Engineer: The binder covers a surface made of two helices, the short loop between them, a nearby arginine and the C-terminal helix. The target is a helix-turn-helix protein from an unclassified Microbacterium, possibly just one domain of it.

Target sequence: MTLIEEAQLLKALPTPAEARRIREAAGIGVGRLAAEVGVNRVTINMWETGKRRPRGEFRIRYARALADLKHVLEAA

The starting antibody Fv, numbered sequentially along each chain: VH: EVKLVESGGDLVKPGGSLKLSCAASGFSSSVLLMSWVRQTPDKRLEWVATIWYPSGKKYYPDSVKGRFTISRDNAKNTLYLQIDSLKSEDTAIYFCARWLVRTLIWYWGQGTSVTVSS VL: DIVMTQSPATLSVTPGDRVSLSCRASQTIDHYLHWYQQKSHESPRLLIKFASTLVSGIPSRFSGSGSGSDFTLSINSVEPEDVGVYYCQNDMVALGTFGGGTKLEIK

The predicted pose of the binder on its target:
């Protein structure tokens, strides 16, 4: 993934509530998303409630996973 | 309308190898997860491999890690499971399954039988 | 690893009975729990998704409840066609684990 693509993903990162809605619309549990991002499920819960913010490489992985979910949902 | 057909199950000796295939038809492009699940003779179900379809990232339980390899050919709409270093405990019916976001359900195939005996 | 424990192992009932099948997770899985039915010589069929949502086409006598670590599948009036094995599966981890199953049989 290029630096330009990475920056675009990070700028398009959904709000915590929006991220939860995307995941739930795809029918995916927090554990499956956590595995894709490389974190534990508690971390996804904290990100979705706004108690913590994703940082560093995990922020990029999270943004990509959510973008993938949005793409699959739009293709449906 | 949607259909998953597994093939490649056989009788094999311990230490051998086997490649299972799962051909899909009637599916739209809303697939998110593709998986292999096995059912052992005692009727236990065990998820043994999963691909996150968009990224292609692969997941395995520790019990099969290093011996099982999931792969796909999207052009042929086919999922594979390579099983190496076969053990007697790998004896099972192997199902492929797909998670579709459009319907929010898992679609299962009929299964293919693998028997590992000396 | 999340261990899914189902009880009872076998449930023998008379048609018309109300039955409840239990599934317990070793850790909280919120509502990320699915129920499957497997009839003899068939692949598993999804009955209930996300603890309580009935799948389209499944008879309304089936319902699910619970959250966190304790879940119940209920059949409010058992039919002879309901014979089979019932599995719960957590959807909280990348490789969801299944319970050991509850065999439902008619006396």

Analyst: Every structure and outcome here is a prediction from modelling the pair, with nothing measured. Each design is compared with the template, the best one so far.

Engineer: What does heavy-chain p.Ser30Tyr do? This CDR-H1 serine rests against target Ala76.

Analyst: It is predicted to boost binding, and this design becomes the template. The tyrosine lies against target His71 and Ala75, probably covering more of the C-terminal helix. Heavy-chain Leu32 also gains contact with target Val72, and heavy-chain Trp52 a hydrogen bond to target Asp68.

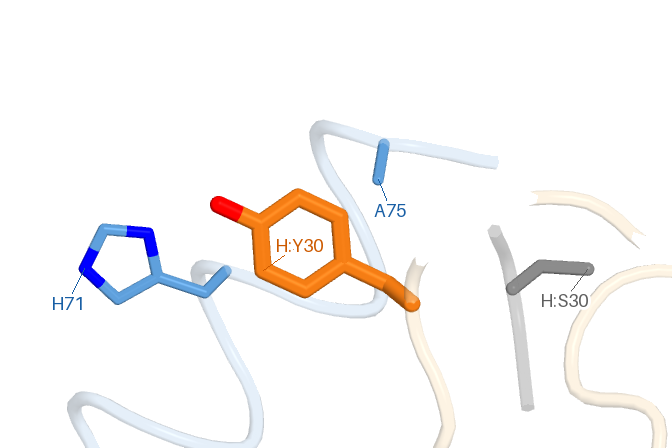
Heavy-chain p.Ser30Tyr near target His71 and Ala75, with the old side chain gray, the new one orange and target residues blue. Only one of the repeated predictions is pictured each time, with dashes for its possible hydrogen bonds; the text follows the consensus of the predictions, so the two can differ.

Engineer: And heavy-chain p.Leu32Val/light-chain p.Asp91Asn? The leucine touches target Ile28, Leu69 and Val72, while the CDR-L3 aspartate forms a salt bridge with target Arg32.

Analyst: Predicted affinity falls sharply, so the template stays. The complex cannot be placed reliably, leaving new contacts unknown. Valine may underfill the hydrophobic patch and asparagine lacks the charge, but either could be responsible.

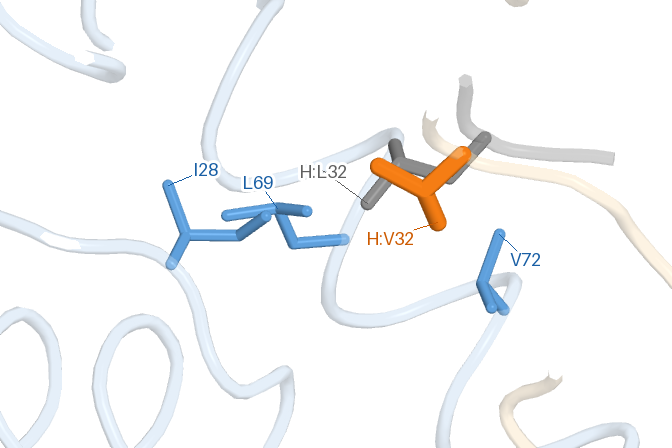
Heavy-chain p.Leu32Val with target Ile28, Leu69 and Val72.

Engineer: What about heavy-chain p.Leu33Ile/light-chain p.Tyr32Phe? The leucine leans on target Arg32. The CDR-L1 tyrosine hydrogen-bonds to target Arg23 and touches Gly29.

Analyst: The modelled interface deteriorates badly, with no dependable arrangement. Phenylalanine lacks the hydrogen-bonding hydroxyl, and isoleucine branches closer to the backbone. Both might contribute.

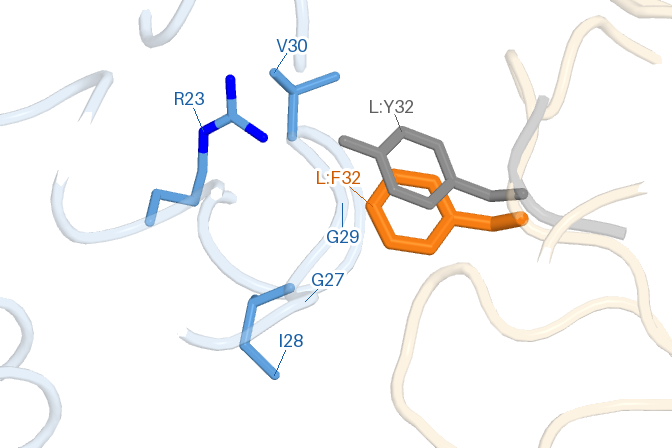
Light-chain p.Tyr32Phe with target Arg23 and Gly27 through Val30.

Engineer: How does heavy-chain p.Tyr59Arg fare? This CDR-H2 tyrosine covers target Ala35 and hydrogen-bonds to both the backbone and side chain of Glu36.

Analyst: It is predicted to diminish binding greatly, and the pose is uncertain. Arginine could in principle pair with glutamate, but a flexible chain probably cannot replace a rigid ring with a well-placed hydroxyl.

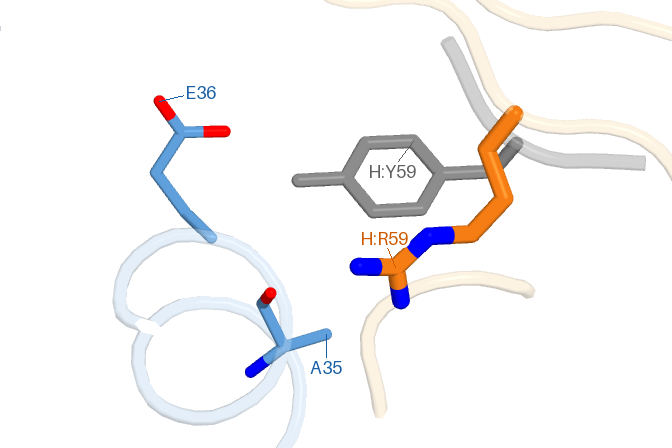
Heavy-chain p.Tyr59Arg beside target Ala35 and Glu36.

Engineer: Take heavy-chain p.Leu32Phe/p.Arg102Gln. The leucine meets target Ile28, Leu69 and Val72, and the CDR-H3 arginine just grazes target Ala76.

Analyst: Predicted affinity drops steeply, without a credible complex. Phenylalanine may crowd the patch, though the arginine's loss could also matter.

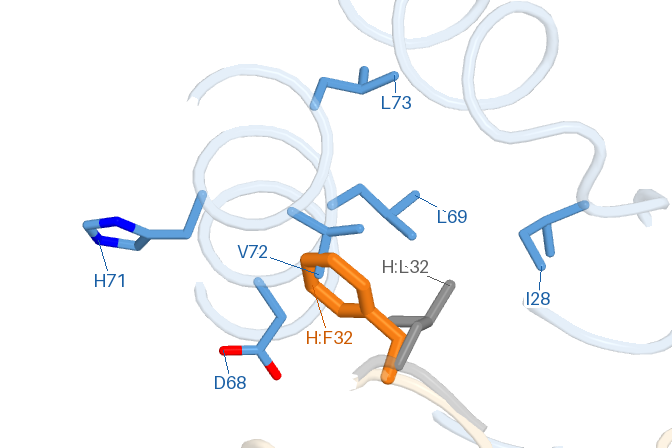
Heavy-chain p.Leu32Phe among target Ile28, Asp68, Leu69 and His71 through Leu73.

Engineer: And heavy-chain p.Leu33Val/light-chain p.Tyr32Phe, where the original residues contact target Arg32 and target Arg23 and Gly29, respectively?

Analyst: The modelled interface deteriorates severely and has no settled geometry. The missing hydroxyl is a shared suspect, but both designs lacking it also put a beta-branched residue at heavy-chain 33.

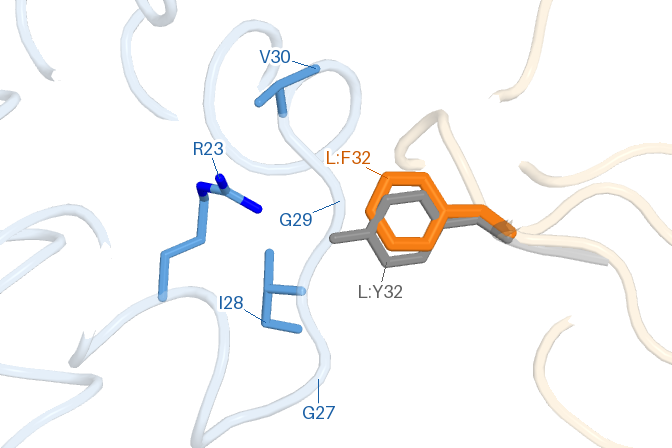
Light-chain p.Tyr32Phe near target Arg23 and the stretch from Gly27 to Val30.

Engineer: What of heavy-chain p.Leu32Asn/light-chain p.Asp91Asn, at the hydrophobic patch and the salt bridge to target Arg32?

Analyst: Together they are predicted to diminish binding heavily, and no trustworthy pose emerges. A polar amide probably suits the patch poorly, but the charge disappears too, so the effects remain entangled.

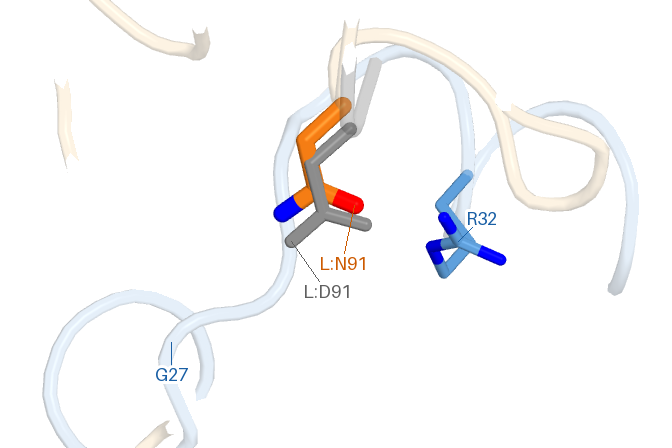
Light-chain p.Asp91Asn with target Gly27 and Arg32.

Engineer: Light-chain p.Leu95Thr changes a CDR-L3 residue with no persistent target contact. What happens?

Analyst: Predicted affinity falls a long way, and the placement is unreliable. Contacts don't explain this; the leucine may support the loop or the pairing of the chains.

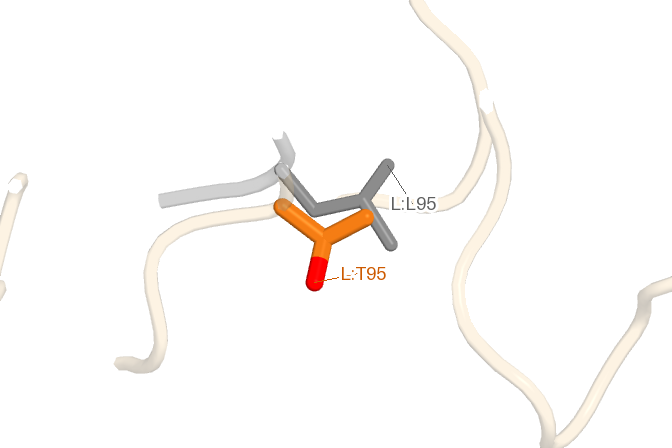
Light-chain p.Leu95Thr, with no target residue close enough to draw.

Engineer: How about heavy-chain p.Trp52Arg? This CDR-H2 tryptophan touches target Glu36, Ala65 and Leu69 and hydrogen-bonds to Asp68.

Analyst: The modelled interface deteriorates markedly, leaving no clear pose. Despite the nearby acids, the site seems to need a broad ring spanning the two helices more than a positive charge.

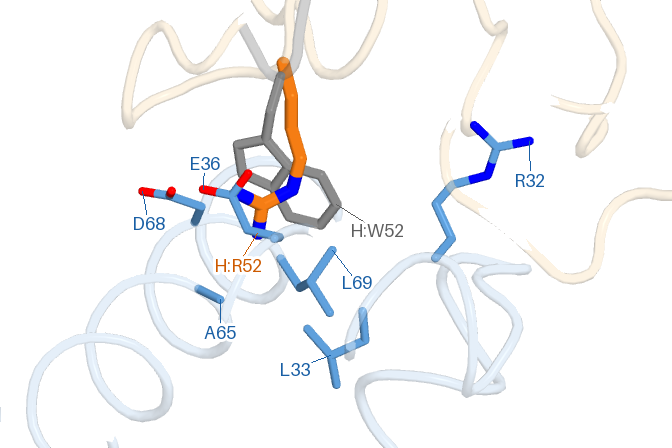
Heavy-chain p.Trp52Arg amid target Arg32, Leu33, Glu36, Ala65, Asp68 and Leu69.

Engineer: And heavy-chain p.Trp99Phe? That CDR-H3 tryptophan hydrogen-bonds to the backbone of target Ala26 and lies over Gly27 and Ile28.

Analyst: Predicted affinity plunges, and the docking is doubtful. Phenylalanine is smaller and lacks the indole NH, so aromatic character alone appears insufficient.

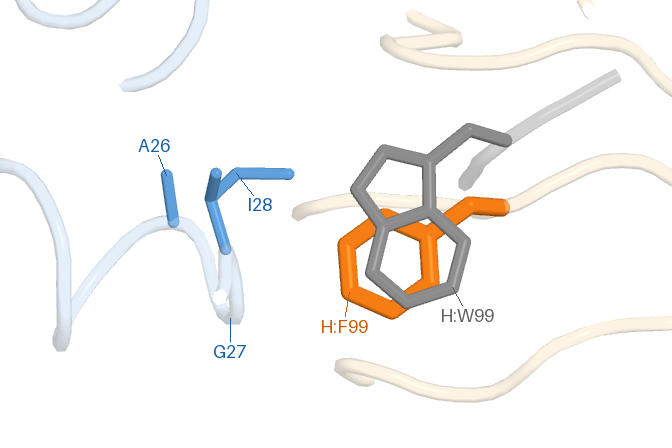
Heavy-chain p.Trp99Phe by target Ala26, Gly27 and Ile28.

Engineer: What does heavy-chain p.Pro54Ala do? This CDR-H2 proline sits against target Asp68.

Analyst: It is predicted to diminish binding substantially, with the complex unresolved. Proline may stiffen the loop carrying heavy-chain Trp52 as well as supplying its own contact.

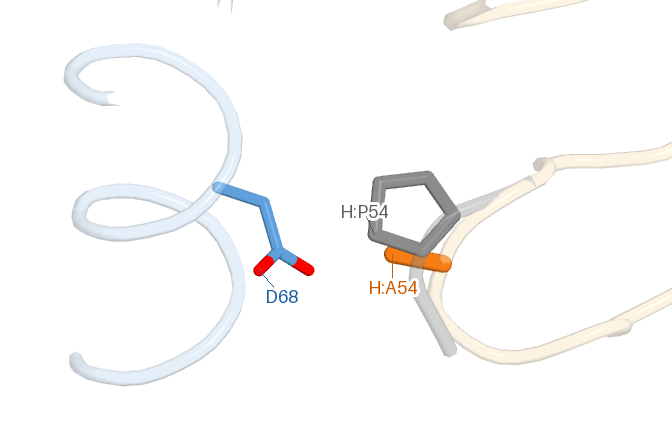
Heavy-chain p.Pro54Ala next to target Asp68.

Engineer: Consider heavy-chain p.Tyr30His, replacing the ring against target His71 and Ala75.

Analyst: The modelled interface deteriorates drastically, with no firm placement. Histidine may fit this helix poorly, but reduced size cannot be the whole reason, since the starting serine does give a defined interface.

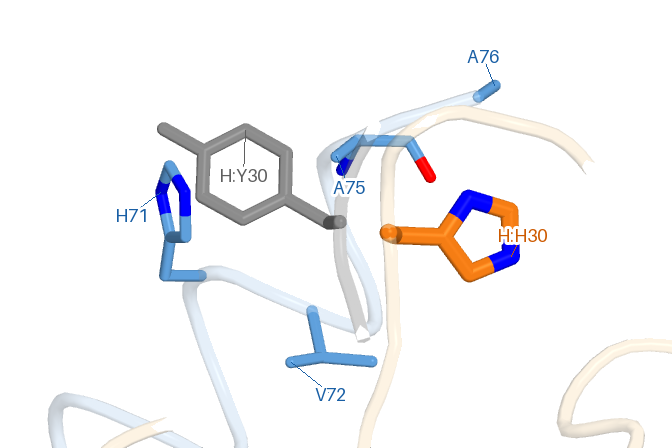
Heavy-chain p.Tyr30His with target His71, Val72, Ala75 and Ala76.

Engineer: And light-chain p.Val93Ser? This CDR-L3 valine only brushes target Gly31 and Arg32.

Analyst: Predicted affinity falls considerably, and the orientation is uncertain. Such light contact hardly explains it, though valine's branching may help shape the loop.

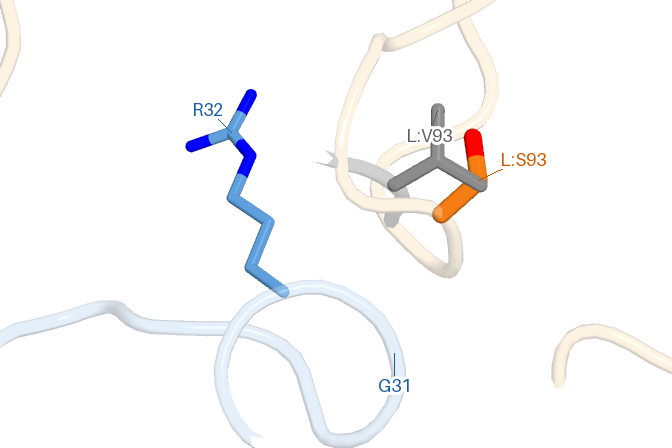
Light-chain p.Val93Ser beside target Gly31 and Arg32.

Engineer: What about light-chain p.Asp91Gly/p.Gly96Leu? The aspartate pairs with target Arg32, which the glycine only skims.

Analyst: The pair is predicted to diminish binding sharply and yields no convincing complex. Lost charge, added bulk or a reshaped CDR-L3 could each be the cause.

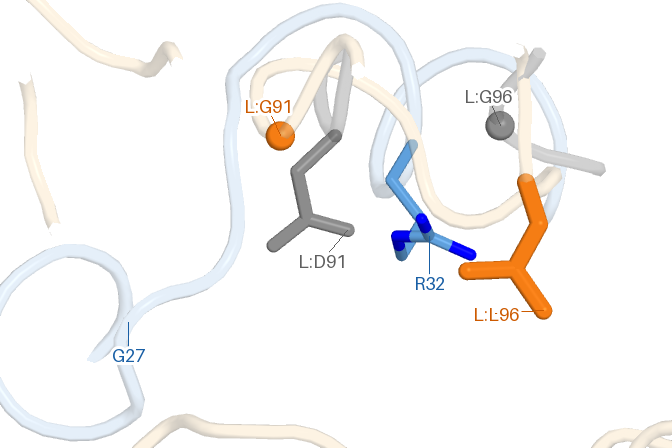
Light-chain p.Asp91Gly/p.Gly96Leu with target Gly27 and Arg32.

Engineer: Then heavy-chain p.Ile105Thr/light-chain p.Ala94Pro? The CDR-H3 isoleucine has no lasting target contact, and the CDR-L3 alanine makes a backbone hydrogen bond to target Arg32.

Analyst: The modelled interface deteriorates greatly, its geometry undetermined. Proline lacks a backbone NH and restricts the loop, which might break that bond. The threonine could also act indirectly.

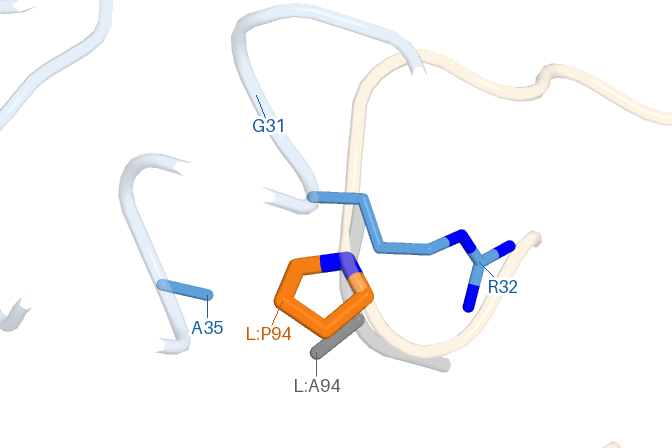
Light-chain p.Ala94Pro near target Gly31, Arg32 and Ala35.

Engineer: How does light-chain p.Tyr32Arg/p.Asp91Glu fare? The tyrosine contacts target Arg23 and Gly29, and the aspartate target Arg32.

Analyst: Predicted affinity drops heavily, with no reliable pose, so the template still carries only heavy-chain p.Ser30Tyr. The new arginine may repel target Arg23, while glutamate keeps the charge but may overreach.

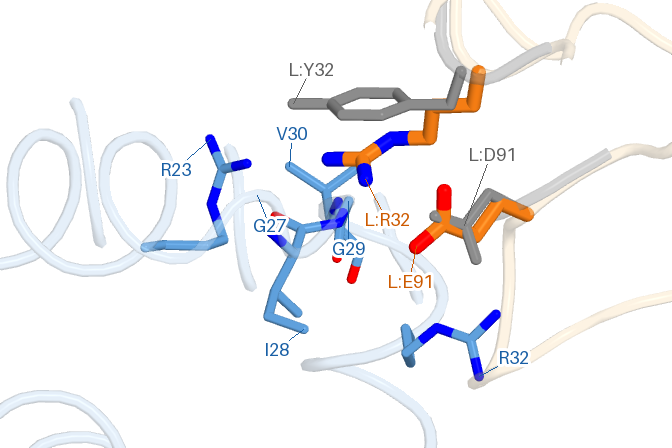
Light-chain p.Tyr32Arg/p.Asp91Glu with target Arg23, Gly27 through Val30, and Arg32.

Engineer: And heavy-chain p.Val31Ile/light-chain p.Met92Asp? The CDR-H1 valine makes no consistent target contact. The CDR-L3 methionine touches target Val30 and Arg41 and shares a backbone hydrogen bond with Gly31.

Analyst: Predicted affinity rises greatly, making this the template. The isoleucine just grazes target Val72. The aspartate nestles against target Gly29, hydrogen-bonds to the backbone of Val30, Gly31 and Arg32, and forms a salt bridge with Arg41. It probably caps the helix's start, where exposed NH groups welcome a negative charge, though neither change is isolated.

Light-chain Asp30 also pairs with target Arg41, while light-chain Gln27 loses its hydrogen bond there. Heavy-chain Trp52 gives up its bond to target Asp68 and gains contact with Ile28 and Arg32.

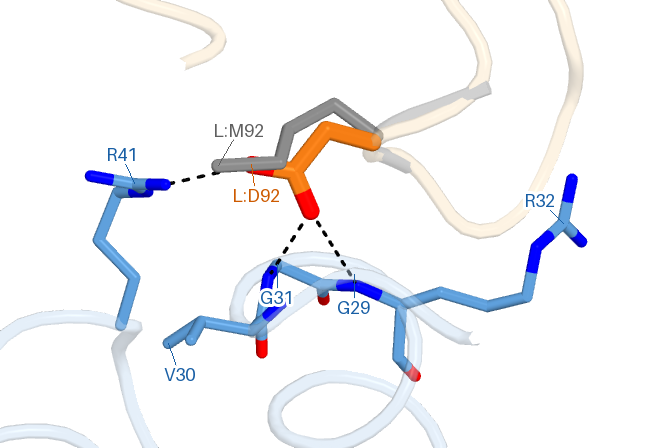
Light-chain p.Met92Asp with target Gly29 through Arg32, and Arg41.

Engineer: What about heavy-chain p.Tyr30Asn/p.Tyr59Val? One ring lies on target His71 and Ala75, and the other engages target Ala35 and Glu36.

Analyst: The modelled interface deteriorates severely, without a dependable pose, so the template stays. Valine cannot make the hydroxyl's hydrogen bonds, and asparagine may fit poorly, but their shares are unknown.

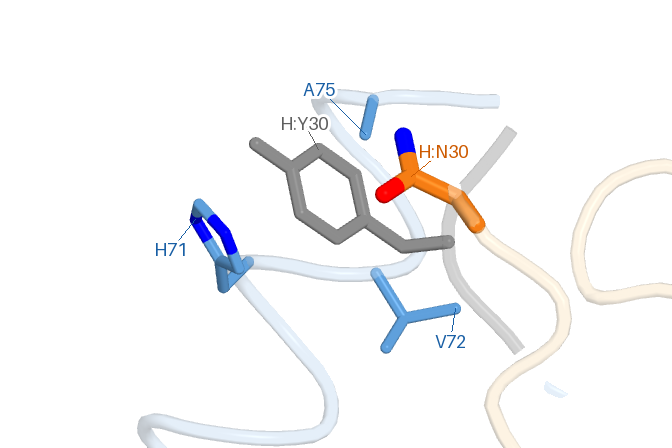
Heavy-chain p.Tyr30Asn near target His71, Val72 and Ala75.

Engineer: Which design is best overall?

Analyst: The one with heavy-chain p.Ser30Tyr/p.Val31Ile/light-chain p.Met92Asp. Its predicted affinity is far above the starting design's, and its interface is modelled with confidence.

Its sequences: VH: EVKLVESGGDLVKPGGSLKLSCAASGFSSYILLMSWVRQTPDKRLEWVATIWYPSGKKYYPDSVKGRFTISRDNAKNTLYLQIDSLKSEDTAIYFCARWLVRTLIWYWGQGTSVTVSS VL: DIVMTQSPATLSVTPGDRVSLSCRASQTIDHYLHWYQQKSHESPRLLIKFASTLVSGIPSRFSGSGSGSDFTLSINSVEPEDVGVYYCQNDDVALGTFGGGTKLEIK

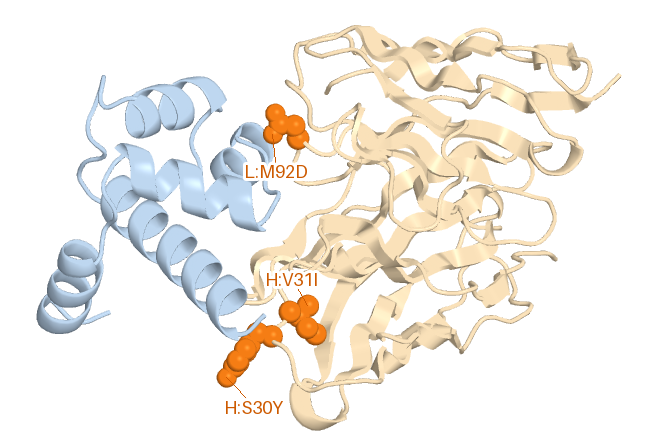
The whole final complex, with the target pale blue, the binder pale orange and side chains that differ from the start as orange spheres.

Engineer: So what does this target want from a binder?

Analyst: The predictions favor light-chain aspartates facing its arginines: Asp91 at target Arg32, and Asp30 and Asp92 at target Arg41, with Asp92 also meeting the start of a helix. They favor heavy-chain aromatics too: Tyr30 on the C-terminal helix, Trp52 between helices, Tyr59 at target Glu36 and Trp99 at the target Ala26 backbone.

With less certainty, because their changes come in pairs, they favor heavy-chain Ile31, leucines at heavy-chain 32 and 33, and light-chain Tyr32 with its hydroxyl toward target Arg23. They argue against trading the interface rings for arginine or smaller side chains, and against disturbing likely loop supports such as heavy-chain Pro54 and light-chain Val93 and Leu95, even where target contact is slight or absent.